Substitutions in a minibinder against a DUF2853 family protein

Our target is a DUF2853 family protein from Alphaproteobacteria: MEKYIADLKEKVGEARPDMALLEGAVKACGPSIYKSDSATVAASSKDEMARIKKTFIAKKLGVTDEAKADAALAEAIEKYGRSVRAKHRPVVYYLVAKALRKGSVLK

Our starting design is a minibinder of 80 residues: HRETRRARARKWNRLSPREQQELLEEIAEMMEDYGPVDRRFFFRVARESRDLEEALREFFRREGYEPGAAEYMMADFVSR

Backbone model:
């Protein structure tokens, strides 16, 4: 949990992370956070972006509009910082939910 | 169809083979919400295991997950 809070504060610039939303984002990641190569998001991977759109954005957040999903992912990646190599999956999910105004679904 | 997932998981060893397979398919479907799942391997591990918790622990261990993943998944499954 602490490493996600640190990235939100230090890399995203969010001084007061929404803790309920962050907990919900961690929950939505499920077991992926227990395996190193699935615990982070490769922003350059088309397959991974498609999987996030299908398994999180559509299934959990209920957003099936692909243009909105793509925009939310792009916004999340931009806020995290394109130069950040190790983008934690819960932080990406947190930012996507905020971009789509679907944070309440996760709480 | 209306028994809770928790009740069915608790009585795993008293379920018929068909009921066990149905429960495994529900668990696999839920696991696929988080990423791809080798269902055939999961079902095989489950058949070799003493109970459902052991099946999940062995499956996630075999798939390279750190400790905690199986417990997370069981808790998530029974809470739905």
């Amino acid at each position: 949990m602490e490493k996600y809070i640190a990235d939100l504060k230090e890399k995203v610039g969010e001084a007061r992370p929404d803790m309920a939303l962050l907990e919900g984002a961690v929950k939505a990641c499920g077991p992926s956070i227990y395996k190193s190569d699935s615990a982070t998001v490769a922003a350059s991977s088309k397959d991974e972006m498609a999987r996030i759109k299908k398994t999180f954005i559509a299934k959990k957040l209920g957003v099936t509009d692909e243009a909105k999903a793509d925009a939310a992912l792009a916004e999340a990646i931009e806020k995290y910082g394109r130069s950040v190599r190790a983008k934690h999956r819960p932080v990406v999910y947190y930012l996507v939910a905020k971009a789509l105004r679907k944070g309440s679904v996760l709480k | 169809h209306r028994e809770t997932r928790r009740a069915r998981a608790r009585k795993w060893n008293r379920l018929s083979p068909r009921e066990q397979q149905e429960l495994l398919e529900e668990i696999a479907e839920m696991m696929e919400d988080y990423g791809p799942v080798d269902r055939r391997f999961f079902f095989r591990v489950a058949r070799e295991s003493r109970d459902l918790e052991e099946a999940l622990r062995e499956f996630f261990r075999r798939e390279g997950y750190e400790p905690g993943a199986a417990e997370y998944m069981m808790a998530d499954f029974v809470s739905r």

Let's look at the site. It centres on the target's stretch from K27 to K35, part helix and part loop, with S38, R51, T55 and K59 nearby. Binder Y34 lies along target A28, C29, G30 and P31, and binder F60, Y65 and M73 also meet P31. The target has a Y34 of its own, contacted by binder Y65, E66, A69 and Y72, while binder D33 forms a salt bridge with target K59.

Every structure and every change in binding here is computed, not measured. Each trial starts from the best design so far, which I call the template, and is compared with it.

1. With G35→I in place, the binder is predicted to outbind the starting design by a wide margin. The glycine, in a binder loop, only grazes target R51. Isoleucine rests against target P31 and S32 and makes a backbone hydrogen bond to R51, although binder Y65 loses contact with P31, and binder Y72 with target Y34. The added side chain probably fills space that glycine leaves empty. This variant becomes the template.

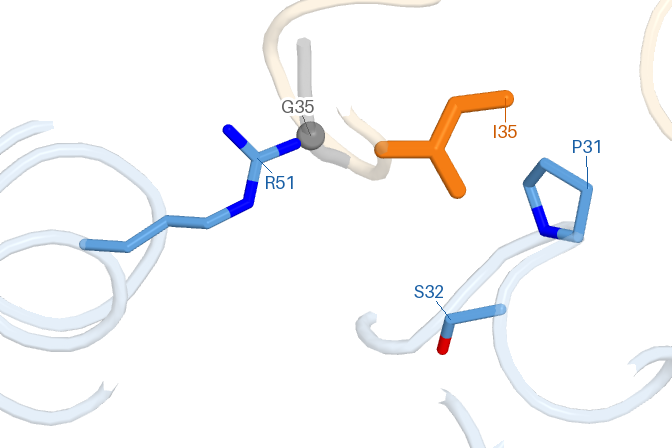
G35→I beside target P31, S32 and R51, with the old residue in gray, the new one in orange and the target's residues in blue. Throughout, dashed lines are the polar contacts of just the one model drawn; the text goes by what most predictions agree on, which may be fewer bonds.

2. For D33→M/Y34→S/M73→S against the template, the prediction is far worse. In binder helix 2, methionine still touches target K59 but cannot form the salt bridge, and S34 hardly reaches the A28 to P31 stretch that the tyrosine covers. In helix 5, S73 all but lets go of target P31. The backbone hydrogen bonds to target R51 go too. With so much removed together, we cannot apportion the loss.

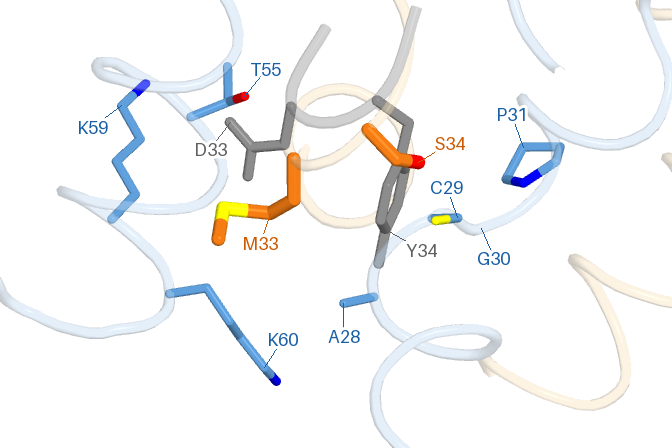
Y34→S and D33→M, with target A28 to P31, T55, K59 and K60.

3. In the Y34→G/Y72→F/F77→I variant, the binder's modelled hold on the target is far weaker. Glycine gives up the tyrosine's contacts with target A28 to P31, and the backbone bonds to R51 disappear again. In helix 5, F72 loses a hydrogen bond but lies against target K27, G30, P31 and Y34, while position 77 has no lasting contact either way. The missing ring at binder position 34 is the likeliest cause, though it is not isolated here.

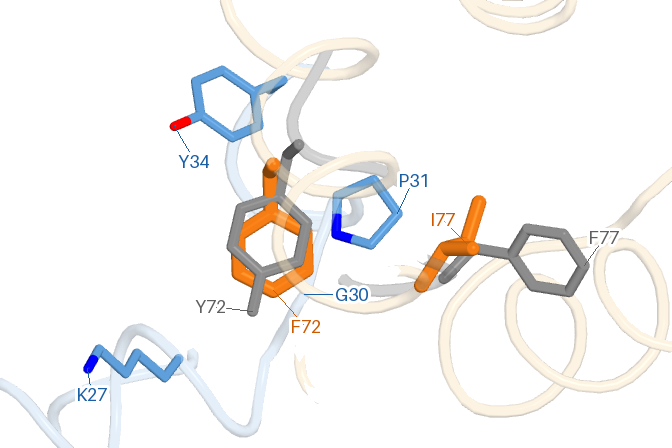
Y72→F and F77→I, with target K27, G30, P31 and Y34.

4. The E25→R/M31→I/E66→N variant is about equal to the template in predicted binding. Positions 25 and 31, in binder helix 2, make no persistent contact before or after. At loop position 66, asparagine keeps both the contact with target Y34 and the hydrogen bond between their backbones, which plausibly needs no particular side chain. Binder Y34 slips off target A28, and I35 off P31, at no evident net cost. We keep the template.

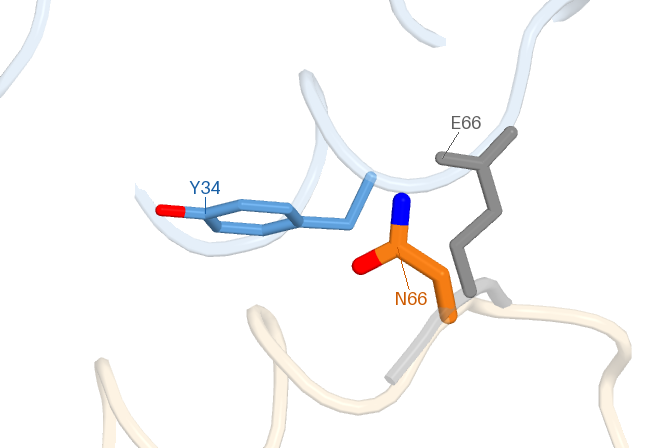
E66→N beside target Y34.

5. The E32→R/D33→N/A69→M variant is expected to associate with the target far less readily than the template does. In the template, binder E32 skims target R51 and T55, D33 pairs with K59, and A69, in helix 5, sits against target Y34. The variant cannot be placed reliably, so its contacts are unknown. Making helix 2 more positive beside basic target residues could hurt, and so could crowding at position 69.

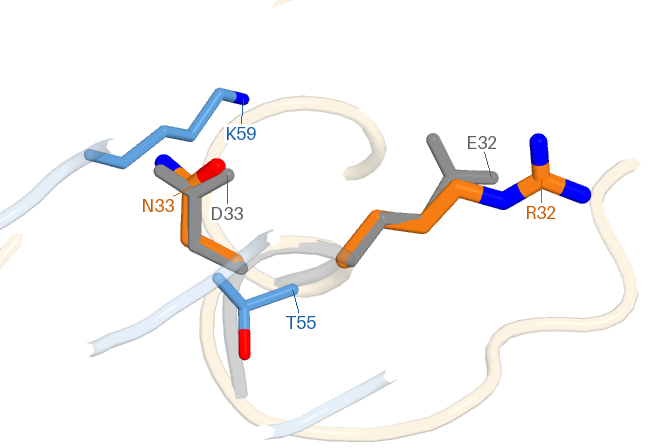
D33→N and E32→R near target T55 and K59, with the variant laid onto the template's pose.

6. With F60→K/G64→D/Y72→D in place, the binder is predicted to fall far short of the template. Beforehand, F60 in helix 4 touches target P31, Y72 covers G30 and P31 and hydrogen bonds to the K27 backbone, and loop residue G64 brushes target Y34 and K35. No trustworthy bound arrangement emerges afterward. Charges probably make poor replacements for rings around a nonpolar proline, but losing the flexible glycine may matter too.

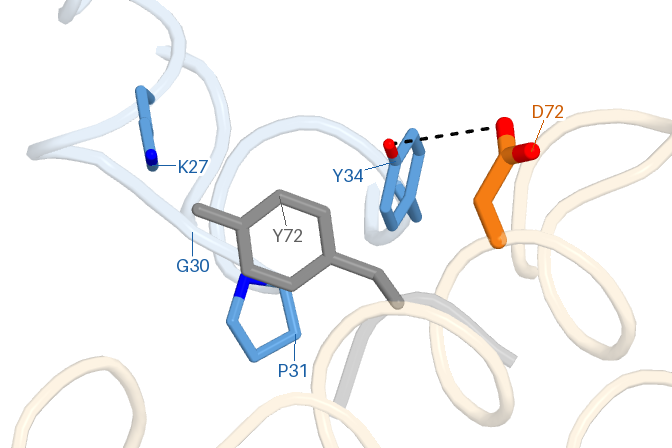
Y72→D with target K27, G30, P31 and Y34.

7. Y72→F alone, set against the template, gives better computed binding. Removing the hydroxyl ends the hydrogen bond to the target's K27 backbone, but the ring now leans on K27 as well as G30 and P31. Binder Y65 and A69 also gain contact with P31. A snugger nonpolar fit seems to outweigh the lost bond, which suggests this substitution is not the problem in trial 3. We carry F72 forward with I35.

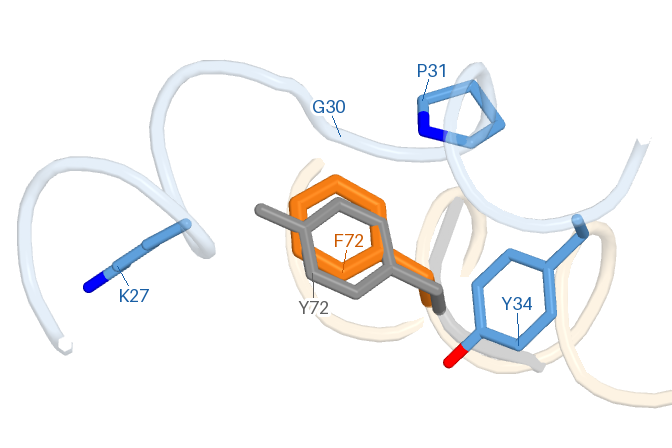
Y72→F with target K27, G30, P31 and Y34.

8. In the Y65→F variant, the binder's predicted hold is essentially unchanged. Either ring at this loop position contacts target P31, Y34 and K35, so the hydroxyl looks dispensable. Binder R80 comes near the similarly charged target K60, with no clear penalty overall. The template keeps its tyrosine.

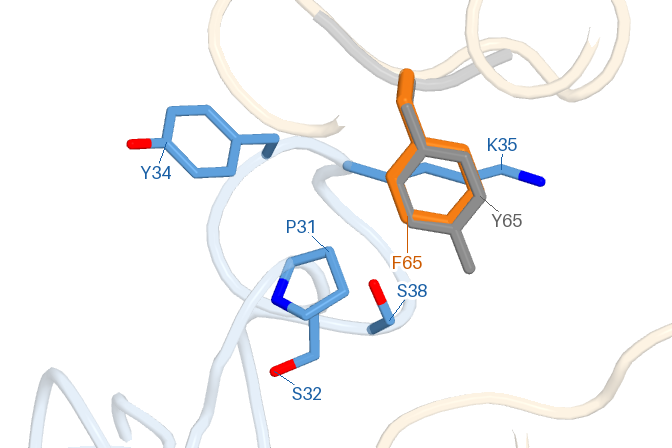
Y65→F among target P31, S32, Y34, K35 and S38.

9. The F77→I variant is computed to bind about as well as the template. Neither side chain at this helix 5 position engages the target consistently, which fits the result. We leave the template as it is.

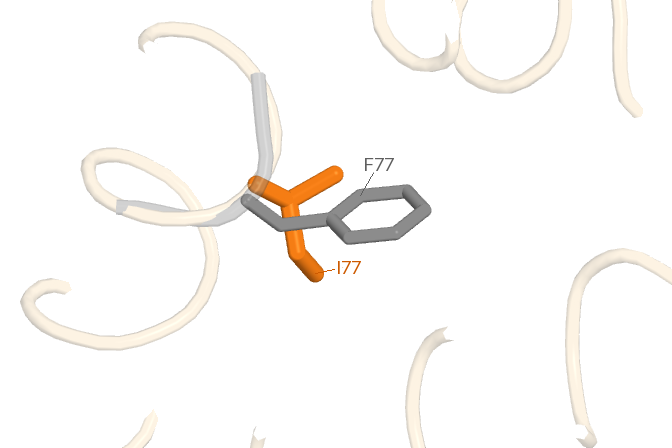
F77→I, with no target residue close enough to be drawn.

10. The M73→T variant is predicted to associate less readily than the template. Methionine reaches from helix 5 to target P31, whereas the shorter threonine scarcely gets there, and binder Y65 and A69 lose that proline too. New contacts appear, including a hydrogen bond from binder Y34 to target K60 and packing of F72 against target Y34. Apparently they do not make up for uncovering P31, and M73 stays.

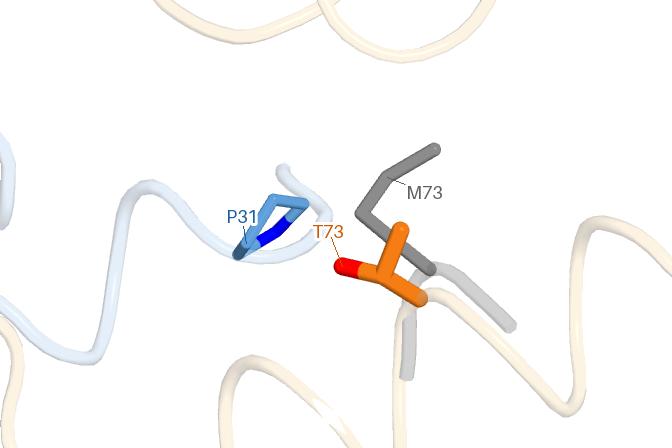
M73→T beside target P31.

11. With I35→T/F60→R/E63→R in place, the modelled binder underperforms the template by a long way. In the template, I35 meets target P31 and S32, F60 meets P31, and E63, in helix 4, has a backbone hydrogen bond to target K35. The variant's position on the target is too uncertain to read. Polar groups around the proline, or positive charge near K35, could each contribute.

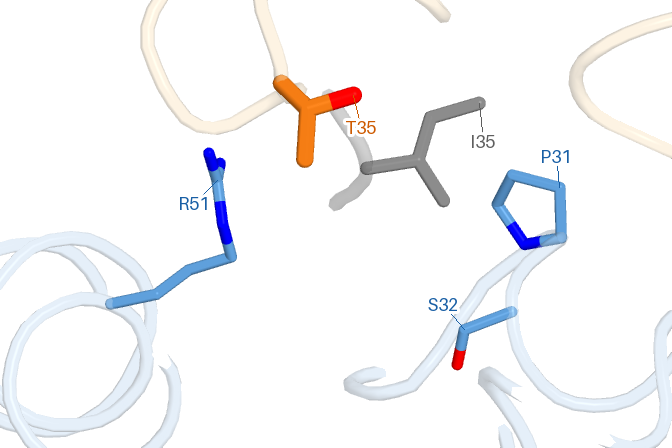
I35→T near target P31, S32 and R51, with the variant laid onto the template's pose.

12. For I35→V against the template, the prediction comes out about even. Valine is one carbon smaller but preserves the contacts with target P31 and S32. Taken with trial 1, this suggests that either branched nonpolar side chain supplies what glycine lacks. We stay with isoleucine.

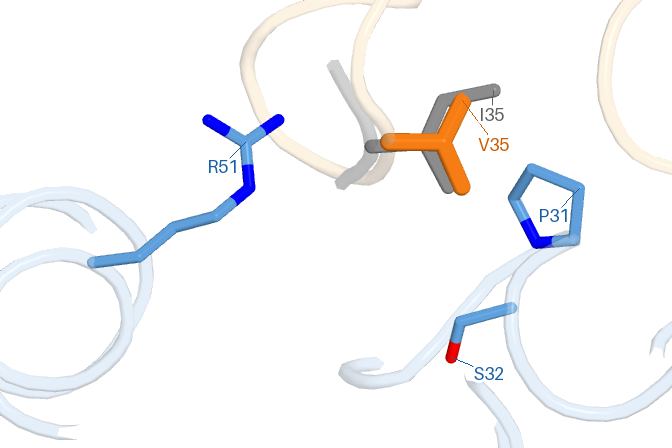
I35→V with target P31, S32 and R51.

13. In the Y65→Q variant, the binder's computed hold is far weaker. The tyrosine lies against target P31, Y34 and K35, and with glutamine there is no dependable picture of the complex. Since phenylalanine is tolerated here, the ring is probably what this loop position needs.

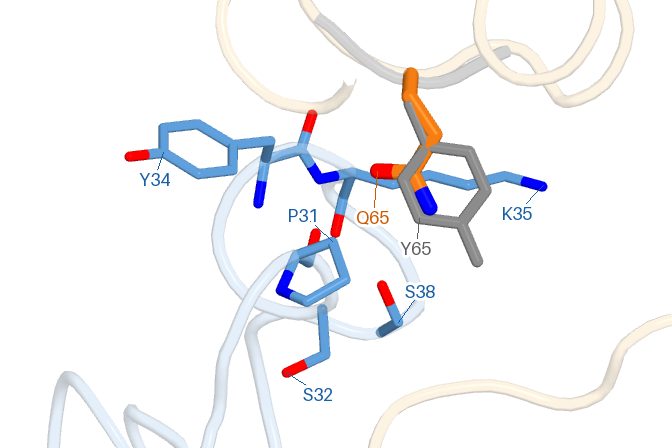
Y65→Q with target P31, S32, Y34, K35 and S38.

14. The H1→S/R8→V/F77→I variant is predicted to be a stronger binder than the template. These positions lie at the binder's N terminus, in helix 1 and in helix 5, and none holds a stable contact with the target before or after. The contacts therefore do not explain the gain. F77→I alone is neutral in trial 9, which points to the other substitutions or to the combination. All three enter the template.

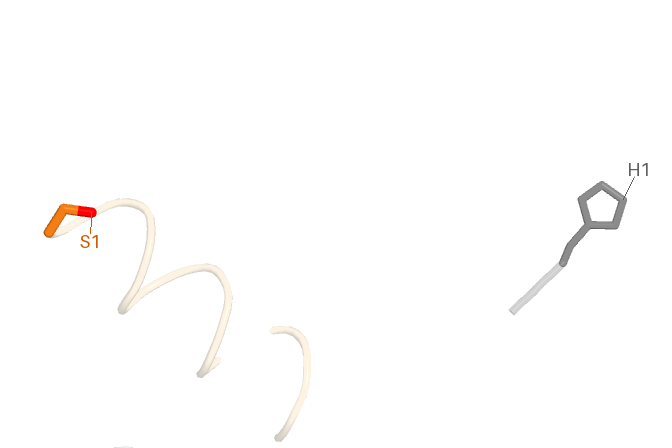
H1→S, with the old binder laid onto the new pose and no target residue close enough to be drawn.

15. The Y34→V variant is expected to associate far less readily than the template. From helix 2, the binder's tyrosine spans target A28, C29, G30 and P31, while valine reaches only C29 and P31. Being nonpolar seems insufficient without the breadth of a ring, a reading that also fits the variants carrying serine or glycine here. The tyrosine stays.

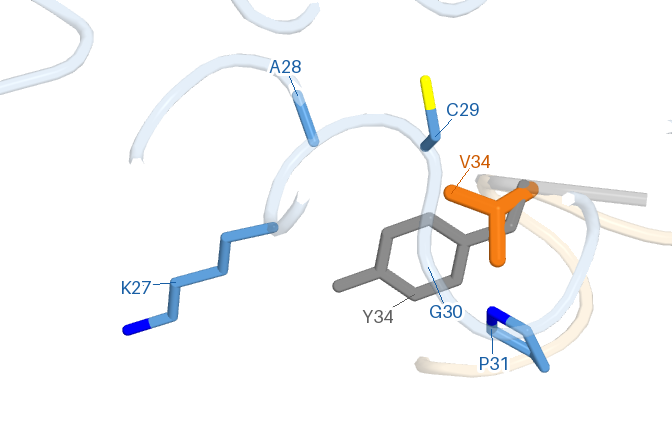
Y34→V along target K27 to P31.

16. With Y65→Q in place, now on the template from trial 14, predicted binding is again far worse. This time we can read the new contacts: glutamine touches target K35 and hydrogen bonds to its backbone, but abandons target P31 and Y34. The polar bond seems a poor exchange for the ring's packing, so we retain Y65.

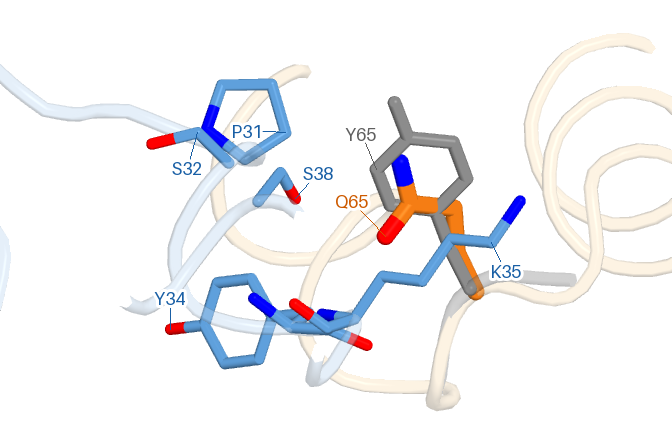
Y65→Q among target P31, S32, Y34, K35 and S38.

The best design overall is the one from trial 14. It carries H1→S/R8→V/G35→I/Y72→F/F77→I, ranks far above the start in predicted binding, and has a confidently modelled interface. Here is its sequence: SRETRRAVARKWNRLSPREQQELLEEIAEMMEDYIPVDRRFFFRVARESRDLEEALREFFRREGYEPGAAEFMMADIVSR

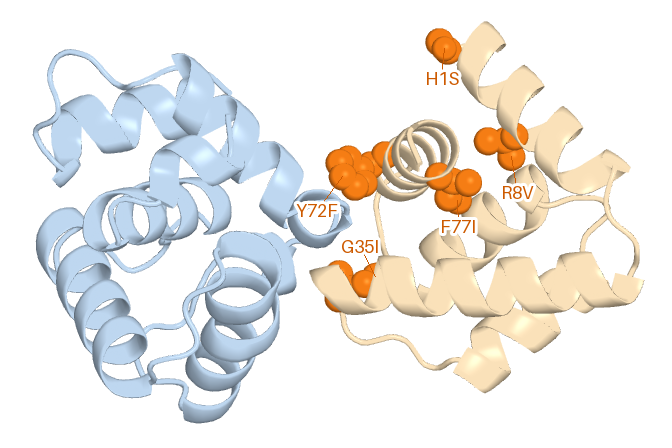
The whole final complex, with the target in pale blue, the binder in pale orange and the side chains that differ from the start as orange spheres.

So what does this target want? The predictions favor a close, largely nonpolar enclosure of its P31 and the neighboring residues. On the binder, that means a broad ring such as tyrosine at 34, isoleucine or valine at 35, tyrosine or phenylalanine at 65, phenylalanine over tyrosine at 72, and the reach of methionine at 73. Binder F60 and A69 complete the enclosure, and D33 pairs with target K59, although these three are only ever changed alongside other positions. Binder E63 and E66 add backbone hydrogen bonds to target K35 and Y34 respectively, and asparagine appears acceptable at 66.

The predictions argue against shrinking binder positions 34 and 73, leaving glycine at 35, or trading the ring at 65 for a polar side chain. Less directly, they also discourage putting charges around the target's P31 or adding positive charge beside its lysines and arginine at this site.